The surface this binder covers is a patch of beta strands and neighboring loops on a nucleoside-binding protein. It offers a mix of backbone hydrogen-bonding groups, charged side chains and an aromatic tryptophan ring.

Target sequence: MKKALQGATLLMTLIGAGEAAALEWMNNSVGFRYGKEFTNPNNPHYISKRIYSFTHASGYQYGSNYLHLDVLLSDSDDPRKGTDKGSSEVYGVYRHQLFASRVLDTPLGTGLIKDYALTLGFDASRNNNLGSAKKRALVFGPTLKFNTVGVLDLSLLYYKENNHSGIPGAKDPDHTFDDTYLLNLAWMRPFEVGSHAAKFQGFINYTGEKGHDYNYRDTAPETLLRSSLMVAVLPGKNVKPNLYLGVGYEYWHNKFGVDGGRGTRTSAPTLNLEVTF

Starting minibinder, 94 residues: ATIKVSINADQDDLKVVVSDLKGKVLAEKSEEDYKANSTIELDAPLKDGQRIVVEVKNDKTNQGEARAKVPYKKGEEVKARVDPPDFTFDVSVR

Backbone model:
Amino acid sequence: MKKALQGATLLMTLIGAGEAAALEWMNNSVGFRYGKEFTNPNNPHYISKRIYSFTHASGYQYGSNYLHLDVLLSDSDDPRKGTDKGSSEVYGVYRHQLFASRVLDTPLGTGLIKDYALTLGFDASRNNNLGSAKKRALVFGPTLKFNTVGVLDLSLLYYKENNHSGIPGAKDPDHTFDDTYLLNLAWMRPFEVGSHAAKFQGFINYTGEKGHDYNYRDTAPETLLRSSLMVAVLPGKNVKPNLYLGVGYEYWHNKFGVDGGRGTRTSAPTLNLEVTF
Amino acid sequence: ATIKVSINADQDDLKVVVSDLKGKVLAEKSEEDYKANSTIELDAPLKDGQRIVVEVKNDKTNQGEARAKVPYKKGEEVKARVDPPDFTFDVSVR
């Protein structure tokens, strides 16, 4: 608790300092999504989840920042370890892009391509279900930024994960996975429905196999897709704060690198709400 | 000097503010119903080498949407682009 609170405080301080001196733009949101068809490896049940999110994005002279935090509350079909109550997970993602055109002080776009970037970031997560994961991952590598309305980015990133399994009998419960790669496609396409802003947003992650797991079994490549289609409730183009309502979808193949078997595939529609500011 | 601003999306209640680096407003202009890719022009007296901040805001809420820092270079056109996720904001100073 104390170390996690100290880390969050430091991160919020860094964001605040940047805003005062350097930011070209900033977008924040809090969100909620609900679905009933989530799955986990080795769990025979569909899991309902209530997911609360915070997202920050900002641009500065040389690049951009992206921070996304989820708090995921599962029902009793994914119980907290040692109980029959639902579990909780906190998942944080940070990504920084350093823009080549800004570092070199020259436009680099050619037709379909707007710019190139170097991406650096990390994931951190804790879950209190049976697996009781404690994930830390580092990513870095090149990003191709496409010339389109909104955002369309393709990244090929080095991926390194350290994680924990609390499942009894794990042979290597505090495990460093082998180096691998993460192929990421991320998008946000704004459009309009009548006088209301709308957007189609999401990402696809394909993570290569990362060696063996906590019991020396081979991992498989993993796919994660998450997307949403959202419409603003208040009319107008540049209205903040606003409330978006919509639907989403989450797809996993070989979830967590587990090759097949029960719960390794997720196909979950969601109901989504997002307050922008 | 002439400052030109364009945005590639429609904007409601748009306000463009040109200021110096200390926040002194040098020029401003409002548009209630800005149409995408229209040009907003402002004039301000600038010295060669002076840097300015060009900010787009919502005129009703006074909330800043995006801003660019741009130098003025006498006899030249200096361009800048700021790319928030929702729109592209282009500025030229001549």
């Amino acid at each position: 608790m104390k170390k996690a609170l100290q880390g969050a405080t430091l991160l919020m301080t860094l964001i605040g300092a940047g805003e005062a001196a350097a930011l070209e733009w900033m977008n924040n949101s809090v969100g909620f999504r609900y679905g009933k068809e989530f799955t986990n490896p080795n769990n025979p049940h569909y899991i309902s989840k209530r997911i609360y999110s915070f997202t920050h994005a900002s641009g500065y002279q040389y690049g951009s920042n992206y921070l996304h935090l989820d708090v995921l509350l599962s029902d009793s079909d994914d119980p907290r370890k040692g109980t029959d109550k639902g579990s909780s997970e906190v998942y944080g993602v940070y990504r920084h892009q350093l823009f080549a055109s800004r570092v070199l002080d020259t436009p680099l776009g050619t037709g379909l391509i707007k710019d190139y970037a170097l991406t650096l970031g990390f994931d951190a997560s804790r879950n209190n279900n049976l697996g009781s994961a404690k994930k830390r991952a580092l990513v870095f590598g090149p990003t191709l930024k496409f010339n389109t309305v909104g955002v369309l980015d393709l990244s090929l990133l080095y991926y390194k994960e350290n994680n924990h399994s609390g499942i009894p009998g794990a042979k290597d419960p505090d495990h460093t996975f082998d180096d691998t790669y993460l192929l990421n496609l991320a998008w946000m396409r704004p459009f309009e429905v009548g006088s209301h802003a709308a957007k189609f947003q999401g990402f696809i992650n394909y993570t290569g196999e990362k060696g063996h797991d906590y019991n020396y079994r081979d991992t498989a490549p993993e796919t994660l897709l998450r997307s949403s289609l959202m419409v603003a409730v208040l009319p107008g183009k540049n209205v903040k704060p606003n409330l978006y309502l919509g639907v989403g979808y989450e797809y996993w193949h070989n979830k967590f690198g587990v090759d097949g078997g029960r719960g390794t595939r997720t196909s979950a529609p969601t109901l989504n709400l997002e307050v922008t500011f | 000097a002439t400052i030109k601003v364009s945005i590639n999306a429609d904007q409601d209640d748009l306000k463009v503010v040109v200021s110096d680096l200390k926040g002194k407003v040098l020029a401003e202009k409002s548009e209630e119903d800005y149409k995408a890719n229209s040009t907003i022009e402002l004039d301000a007296p600038l010295k060669d080498g002076q840097r300015i901040v060009v900010e787009v805001k919502n005129d009703k809420t006074n909330q800043g949407e995006a801003r660019a820092k741009v130098p003025y270079k006498k006899g030249e056109e200096v361009k800048a682009r700021v790319d928030p996720p929702d729109f592209t904001f282009d500025v030229s100073v001549r």

Every structure and every effect on binding here is a computational prediction, not a measurement. Each candidate adds mutations to the parent, the best design so far, and is compared with it. Mutated positions always belong to the binder.

Which way does affinity move with Glu65→Tyr, Arg67→Leu and Pro85→Asp?

Prediction: Downward. Tyr65 gains hydrogen bonds to target Asn238, and Leu67 keeps the backbone pairing with target Glu24. Asp85, however, trades proline's contact with target Trp25 for a hydrogen bond to Asn27. Leaving that ring may be the cost, though the mutations cannot be separated.

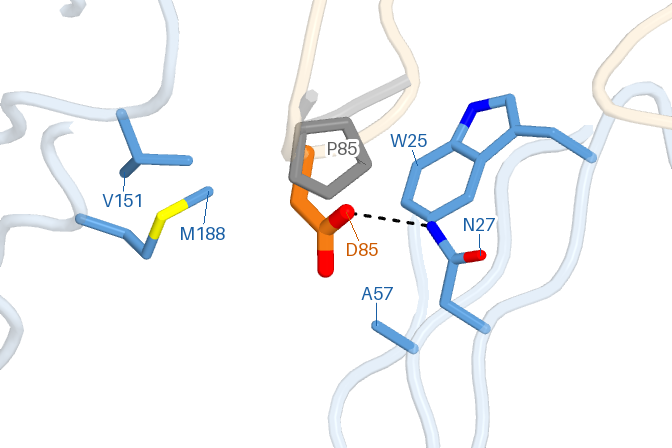
Pro85→Asp near target Trp25 and Asn27, with the old side chain gray, the new one orange and target residues blue. These views use one predicted model apiece and draw its polar contacts as dashes; only those that persist from model to model count as bonds in the text.

What do Asn58→Leu, Ala66→Lys and Asp86→Thr do to affinity?

Prediction: They lower it sharply. The original residues only graze the target, and the candidate cannot be placed reliably, so the contacts leave the loss unexplained.

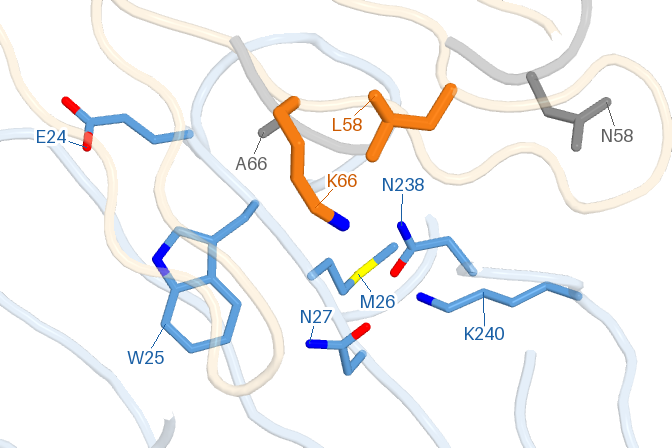
Ala66→Lys and Asn58→Leu, with target Glu24, Trp25 and Asn238.

Could you tell me whether Val82→Tyr and Pro84→Tyr improve affinity?

Prediction: No, it drops steeply. In the parent, Val82 rests against target Glu24 and Pro84 against Trp25. With tyrosines, no dependable binding arrangement emerges. The large rings may crowd this spot, and losing proline may loosen the binder's loop.

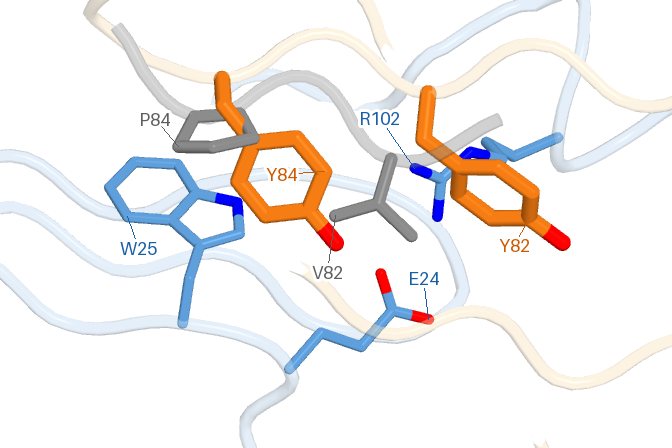
Val82→Tyr and Pro84→Tyr, with target Glu24, Trp25 and Arg102.

Would ordering Asp10→Glu with Pro85→Ile give me a better binder?

Prediction: No, a much worse one. Glu10 still lies against target Lys237 and avoids aspartate's close approach to the negative Glu192. Ile85 keeps target Trp25 and adds Ala57 and Met188. These contacts look favorable and do not account for the result.

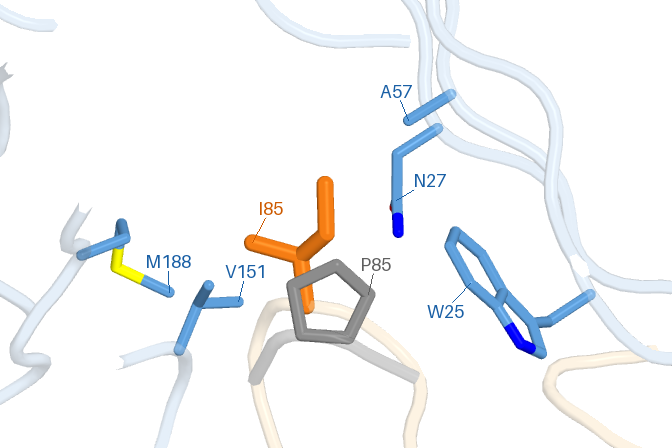
Pro85→Ile, with target Trp25, Ala57 and Met188.

Is the candidate with Asp10→Glu, Ala66→Ser and Pro84→Ile expected to bind more strongly?

Prediction: No, it appears to bind far more weakly. The parent sets Asp10 against target Lys237 and Pro84 against Trp25, with Ala66 hardly involved. The candidate's placement is uncertain. Glu10 and the loss of Pro84 are both repeat suspects, but neither is tested alone.

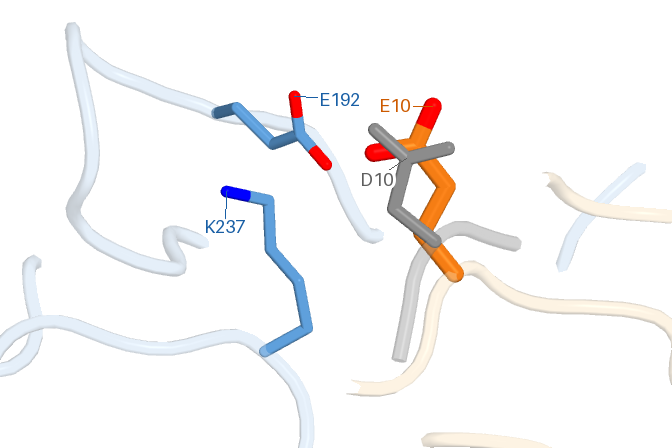
Asp10→Glu laid onto the parent's pose, with target Glu192 and Lys237.

Which binds more tightly, the parent or a candidate with Val82→Tyr and Pro85→Ile?

Prediction: The parent, by a wide margin. Its compact valine and proline meet target Glu24 and Trp25, whereas the candidate finds no convincing fit. Both mutations appear in earlier losing combinations, which suggests that at least one suits this patch poorly.

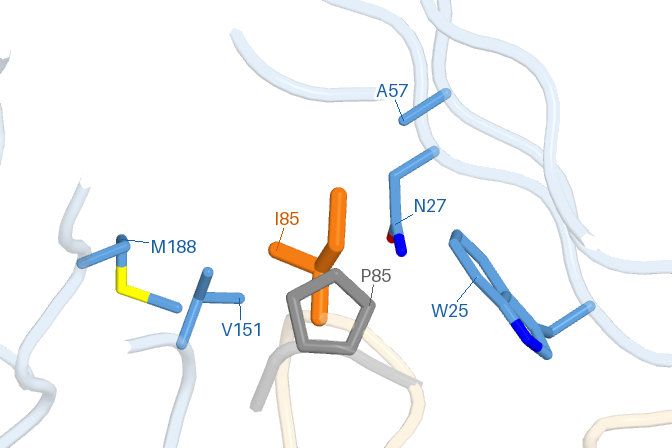
Pro85→Ile, with target Trp25, Val151 and Met188.

In which direction do Asp12→Thr and Ala80→Lys move affinity?

Prediction: Upward. Ala80 has no lasting contact, but the longer, positive Lys80 forms a salt bridge with target Glu24. Asp12 hydrogen-bonds to target Lys237 and Asn238; Thr12 instead nestles against Gly236 and bonds to the Lys237 backbone, including through its own backbone.

Nearby, binder Asp10 gains a backbone hydrogen bond to target Asn238 as binder Gln11 loses its bond there, and binder Thr61 engages target Lys240 and Pro241. Either mutation could drive the gain, and both carry forward in the new parent.

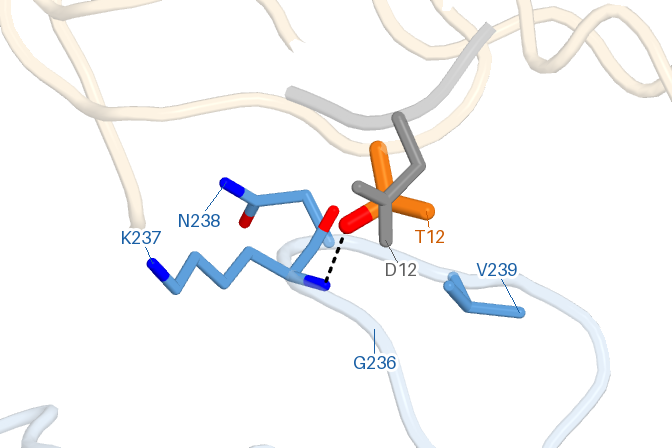
Asp12→Thr, with target Gly236, Lys237 and Asn238.

What happens to affinity with Thr12→Asp and Pro84→Ala?

Prediction: It falls. The restored aspartate only skims the target loop that threonine holds, and binder Asp10 and Thr61 lose hydrogen bonds to that loop. Ala84 still touches target Trp25. This points toward a useful role for Thr12, although losing proline's stiffness may also matter.

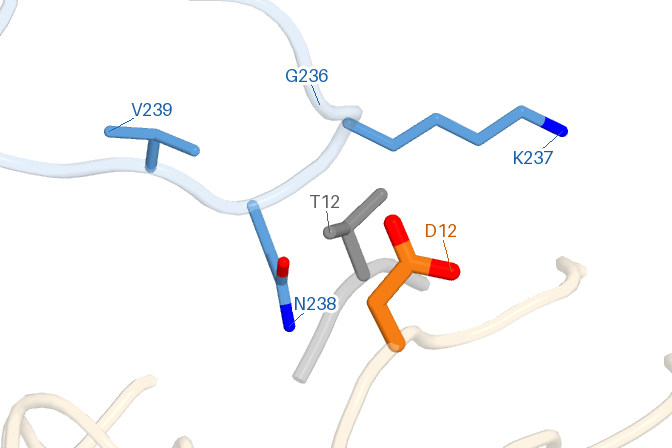
Thr12→Asp, with target Gly236, Lys237 and Asn238.

Do Arg67→His, Lys69→Gln and Pro84→Ala improve affinity?

Prediction: No, it drops. His67 preserves the backbone pairing with target Glu24 and adds a hydrogen bond to Leu23. Gln69 gives up only a glancing contact with target Ala21, and Ala84 stays on Trp25. With so little lost, the cause is unclear; reduced positive charge or a floppier loop are possibilities.

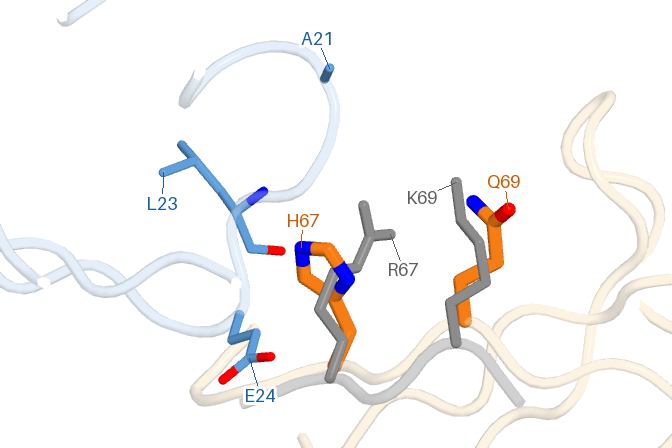
Arg67→His and Lys69→Gln, with target Ala21, Leu23 and Glu24.

Would I get a better binder by ordering Asp10→Gln with Val82→Asn?

Prediction: No, a far worse one. In the parent, Asp10 forms a salt bridge with target Lys237, and Val82 leans on target Glu24. The candidate has no trustworthy placement, plausibly because it removes the charge from one contact and makes the other polar.

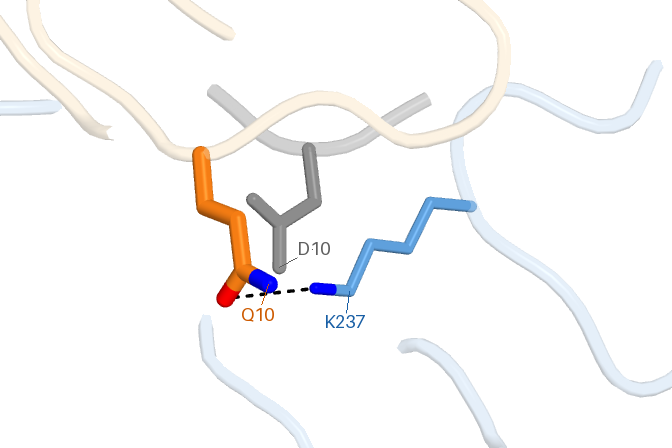
Asp10→Gln, with target Lys237.

Should Pro84→Glu and Pro85→Phe make binding stronger?

Prediction: No, it looks much weaker. Both prolines sit against target Trp25, and how the candidate docks without them is unresolved. Proline rings stack well on aromatic faces and restrain a loop, so replacing both may sacrifice fit and shape together.

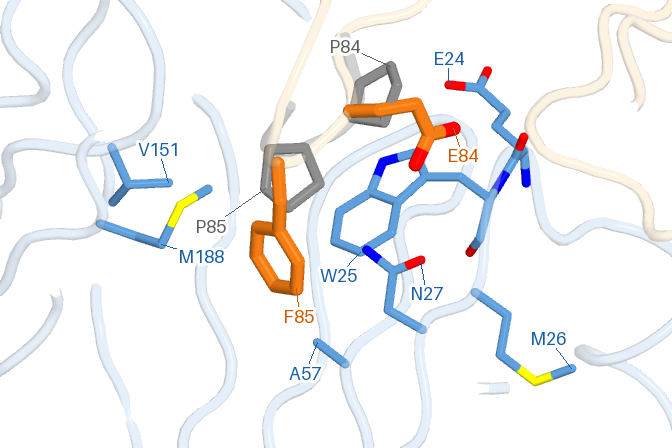
Pro84→Glu and Pro85→Phe laid onto the parent's pose, with target Trp25, Asn27 and Met188.

Between the parent and a candidate with Gln63→Met, Arg67→Ala and Arg81→Ala, which holds the target more tightly?

Prediction: The parent, by far. Its Gln63 contacts target Lys240, Arg67 lies along target Leu23 and Glu24, and Arg81 makes a backbone hydrogen bond to target Arg102. The candidate's contacts cannot be read reliably. Alanine can still make backbone bonds, so lost side-chain packing or charge may be responsible.

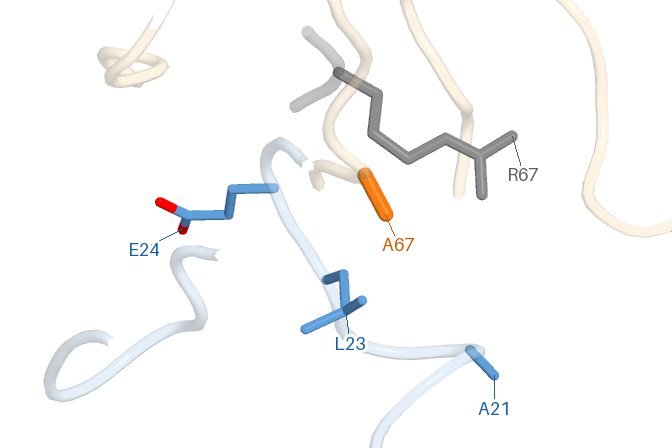
Arg67→Ala laid onto the parent's pose, with target Leu23 and Glu24.

Where does affinity go with Thr61→Trp and Phe87→Leu?

Prediction: Steeply downward. Trp61 spreads over target Val239, Lys240 and Pro241 but lacks threonine's hydrogen bond to the Lys240 backbone. Leu87 loses phenylalanine's contact with target Asn238, and binder Asp10 and Thr12 also shed contacts there. The pair seems to disturb the hold on this whole target loop.

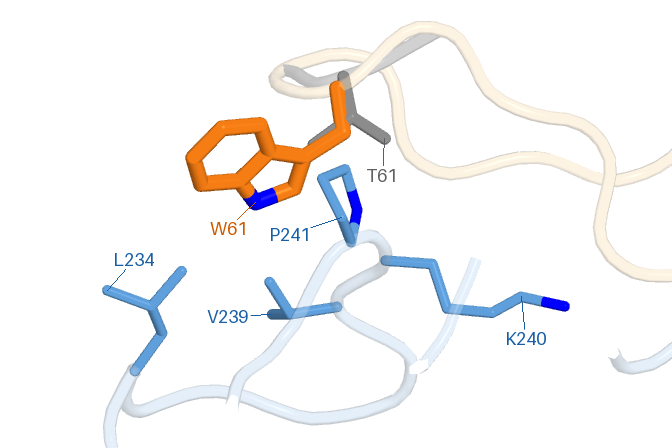
Thr61→Trp, with target Val239, Lys240 and Pro241.

What effect do Glu65→Ser and Pro85→Glu have on affinity?

Prediction: They leave it about unchanged. Ser65 exchanges a salt bridge with target Lys240 for a hydrogen bond to Asn238. Glu85 bonds to target Asn27 and touches Val151 while keeping Trp25, which the shorter aspartate lets go. Gains and losses may cancel, and the parent stays.

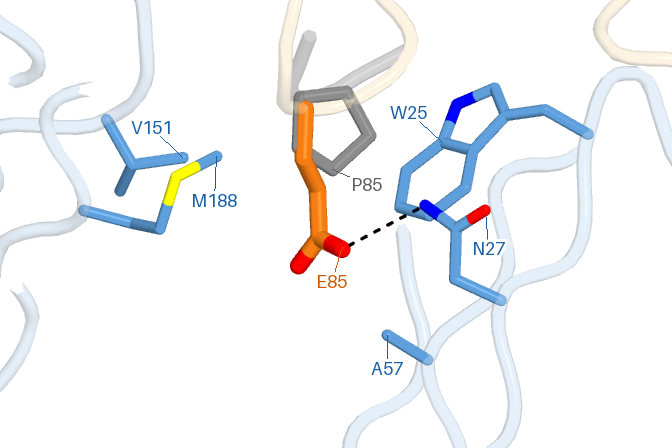
Pro85→Glu, with target Trp25, Asn27 and Val151.

Can you tell me whether Ala9→Met, Glu65→Leu and Asp86→Glu improve affinity?

Prediction: Yes, it improves. Where Ala9 only brushes the target, the long, nonpolar Met9 reaches target Val149 and Pro190. Glu86, one carbon longer than the barely engaged aspartate, hydrogen-bonds to target Asn27. Leu65 stays against target Lys240 without the salt bridge, and binder Asp10 loses its backbone bond to target Asn238. The added reach may outweigh those losses, but the credit belongs to the set, and all three mutations are kept.

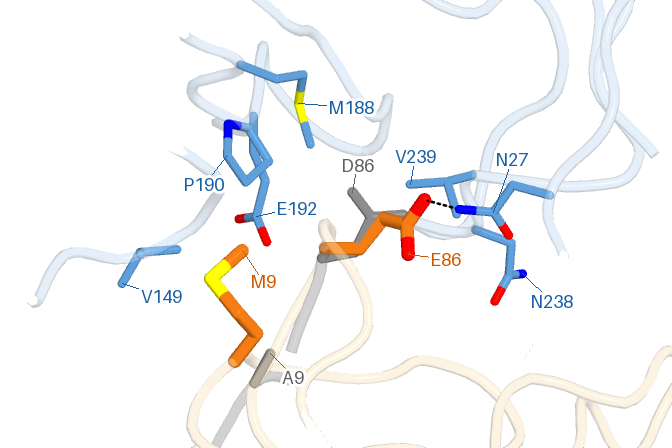
Asp86→Glu and Ala9→Met, with target Asn27, Val149 and Pro190.

That candidate is the best overall, predicted to bind far better than the start and with a confidently modelled interface. It carries Ala9→Met, Asp12→Thr, Glu65→Leu, Ala80→Lys and Asp86→Glu.

Final sequence: ATIKVSINMDQTDLKVVVSDLKGKVLAEKSEEDYKANSTIELDAPLKDGQRIVVEVKNDKTNQGLARAKVPYKKGEEVKKRVDPPEFTFDVSVR

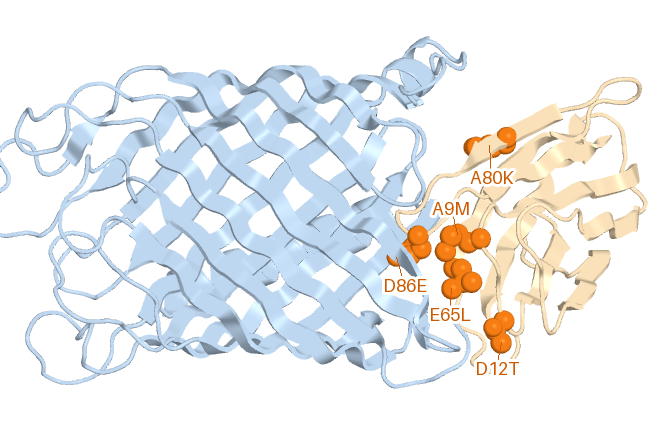
The final complex, with the target pale blue, the binder pale orange and side chains that differ from the start as orange spheres.

So what does this target want? Along its strands, the predictions favor binder Arg67 pairing backbones with target Glu24, a compact Val82 beside it and a positive Lys80 matching the glutamate's charge. Binder Pro84 and Pro85 cover target Trp25, although glutamate at 85 is tolerated alongside Ser65. A long hydrophobic side chain at binder position 9 reaches target Val149 and Pro190, and a long hydrogen-bond acceptor at 86 reaches Asn27.

Against the target loop from Gly236 to Pro241, the favored binder has an acidic Asp10 for target Lys237, small threonines at 12 and 61, and Gln63 and Leu65 lying against target Lys240. The predictions disfavor combinations that replace Pro84, Val82, Asp10 or Arg67, or that put bulky hydrophobic side chains at 61 or 85, even when these add contacts. Because every candidate changes several residues, each single-position preference remains an inference.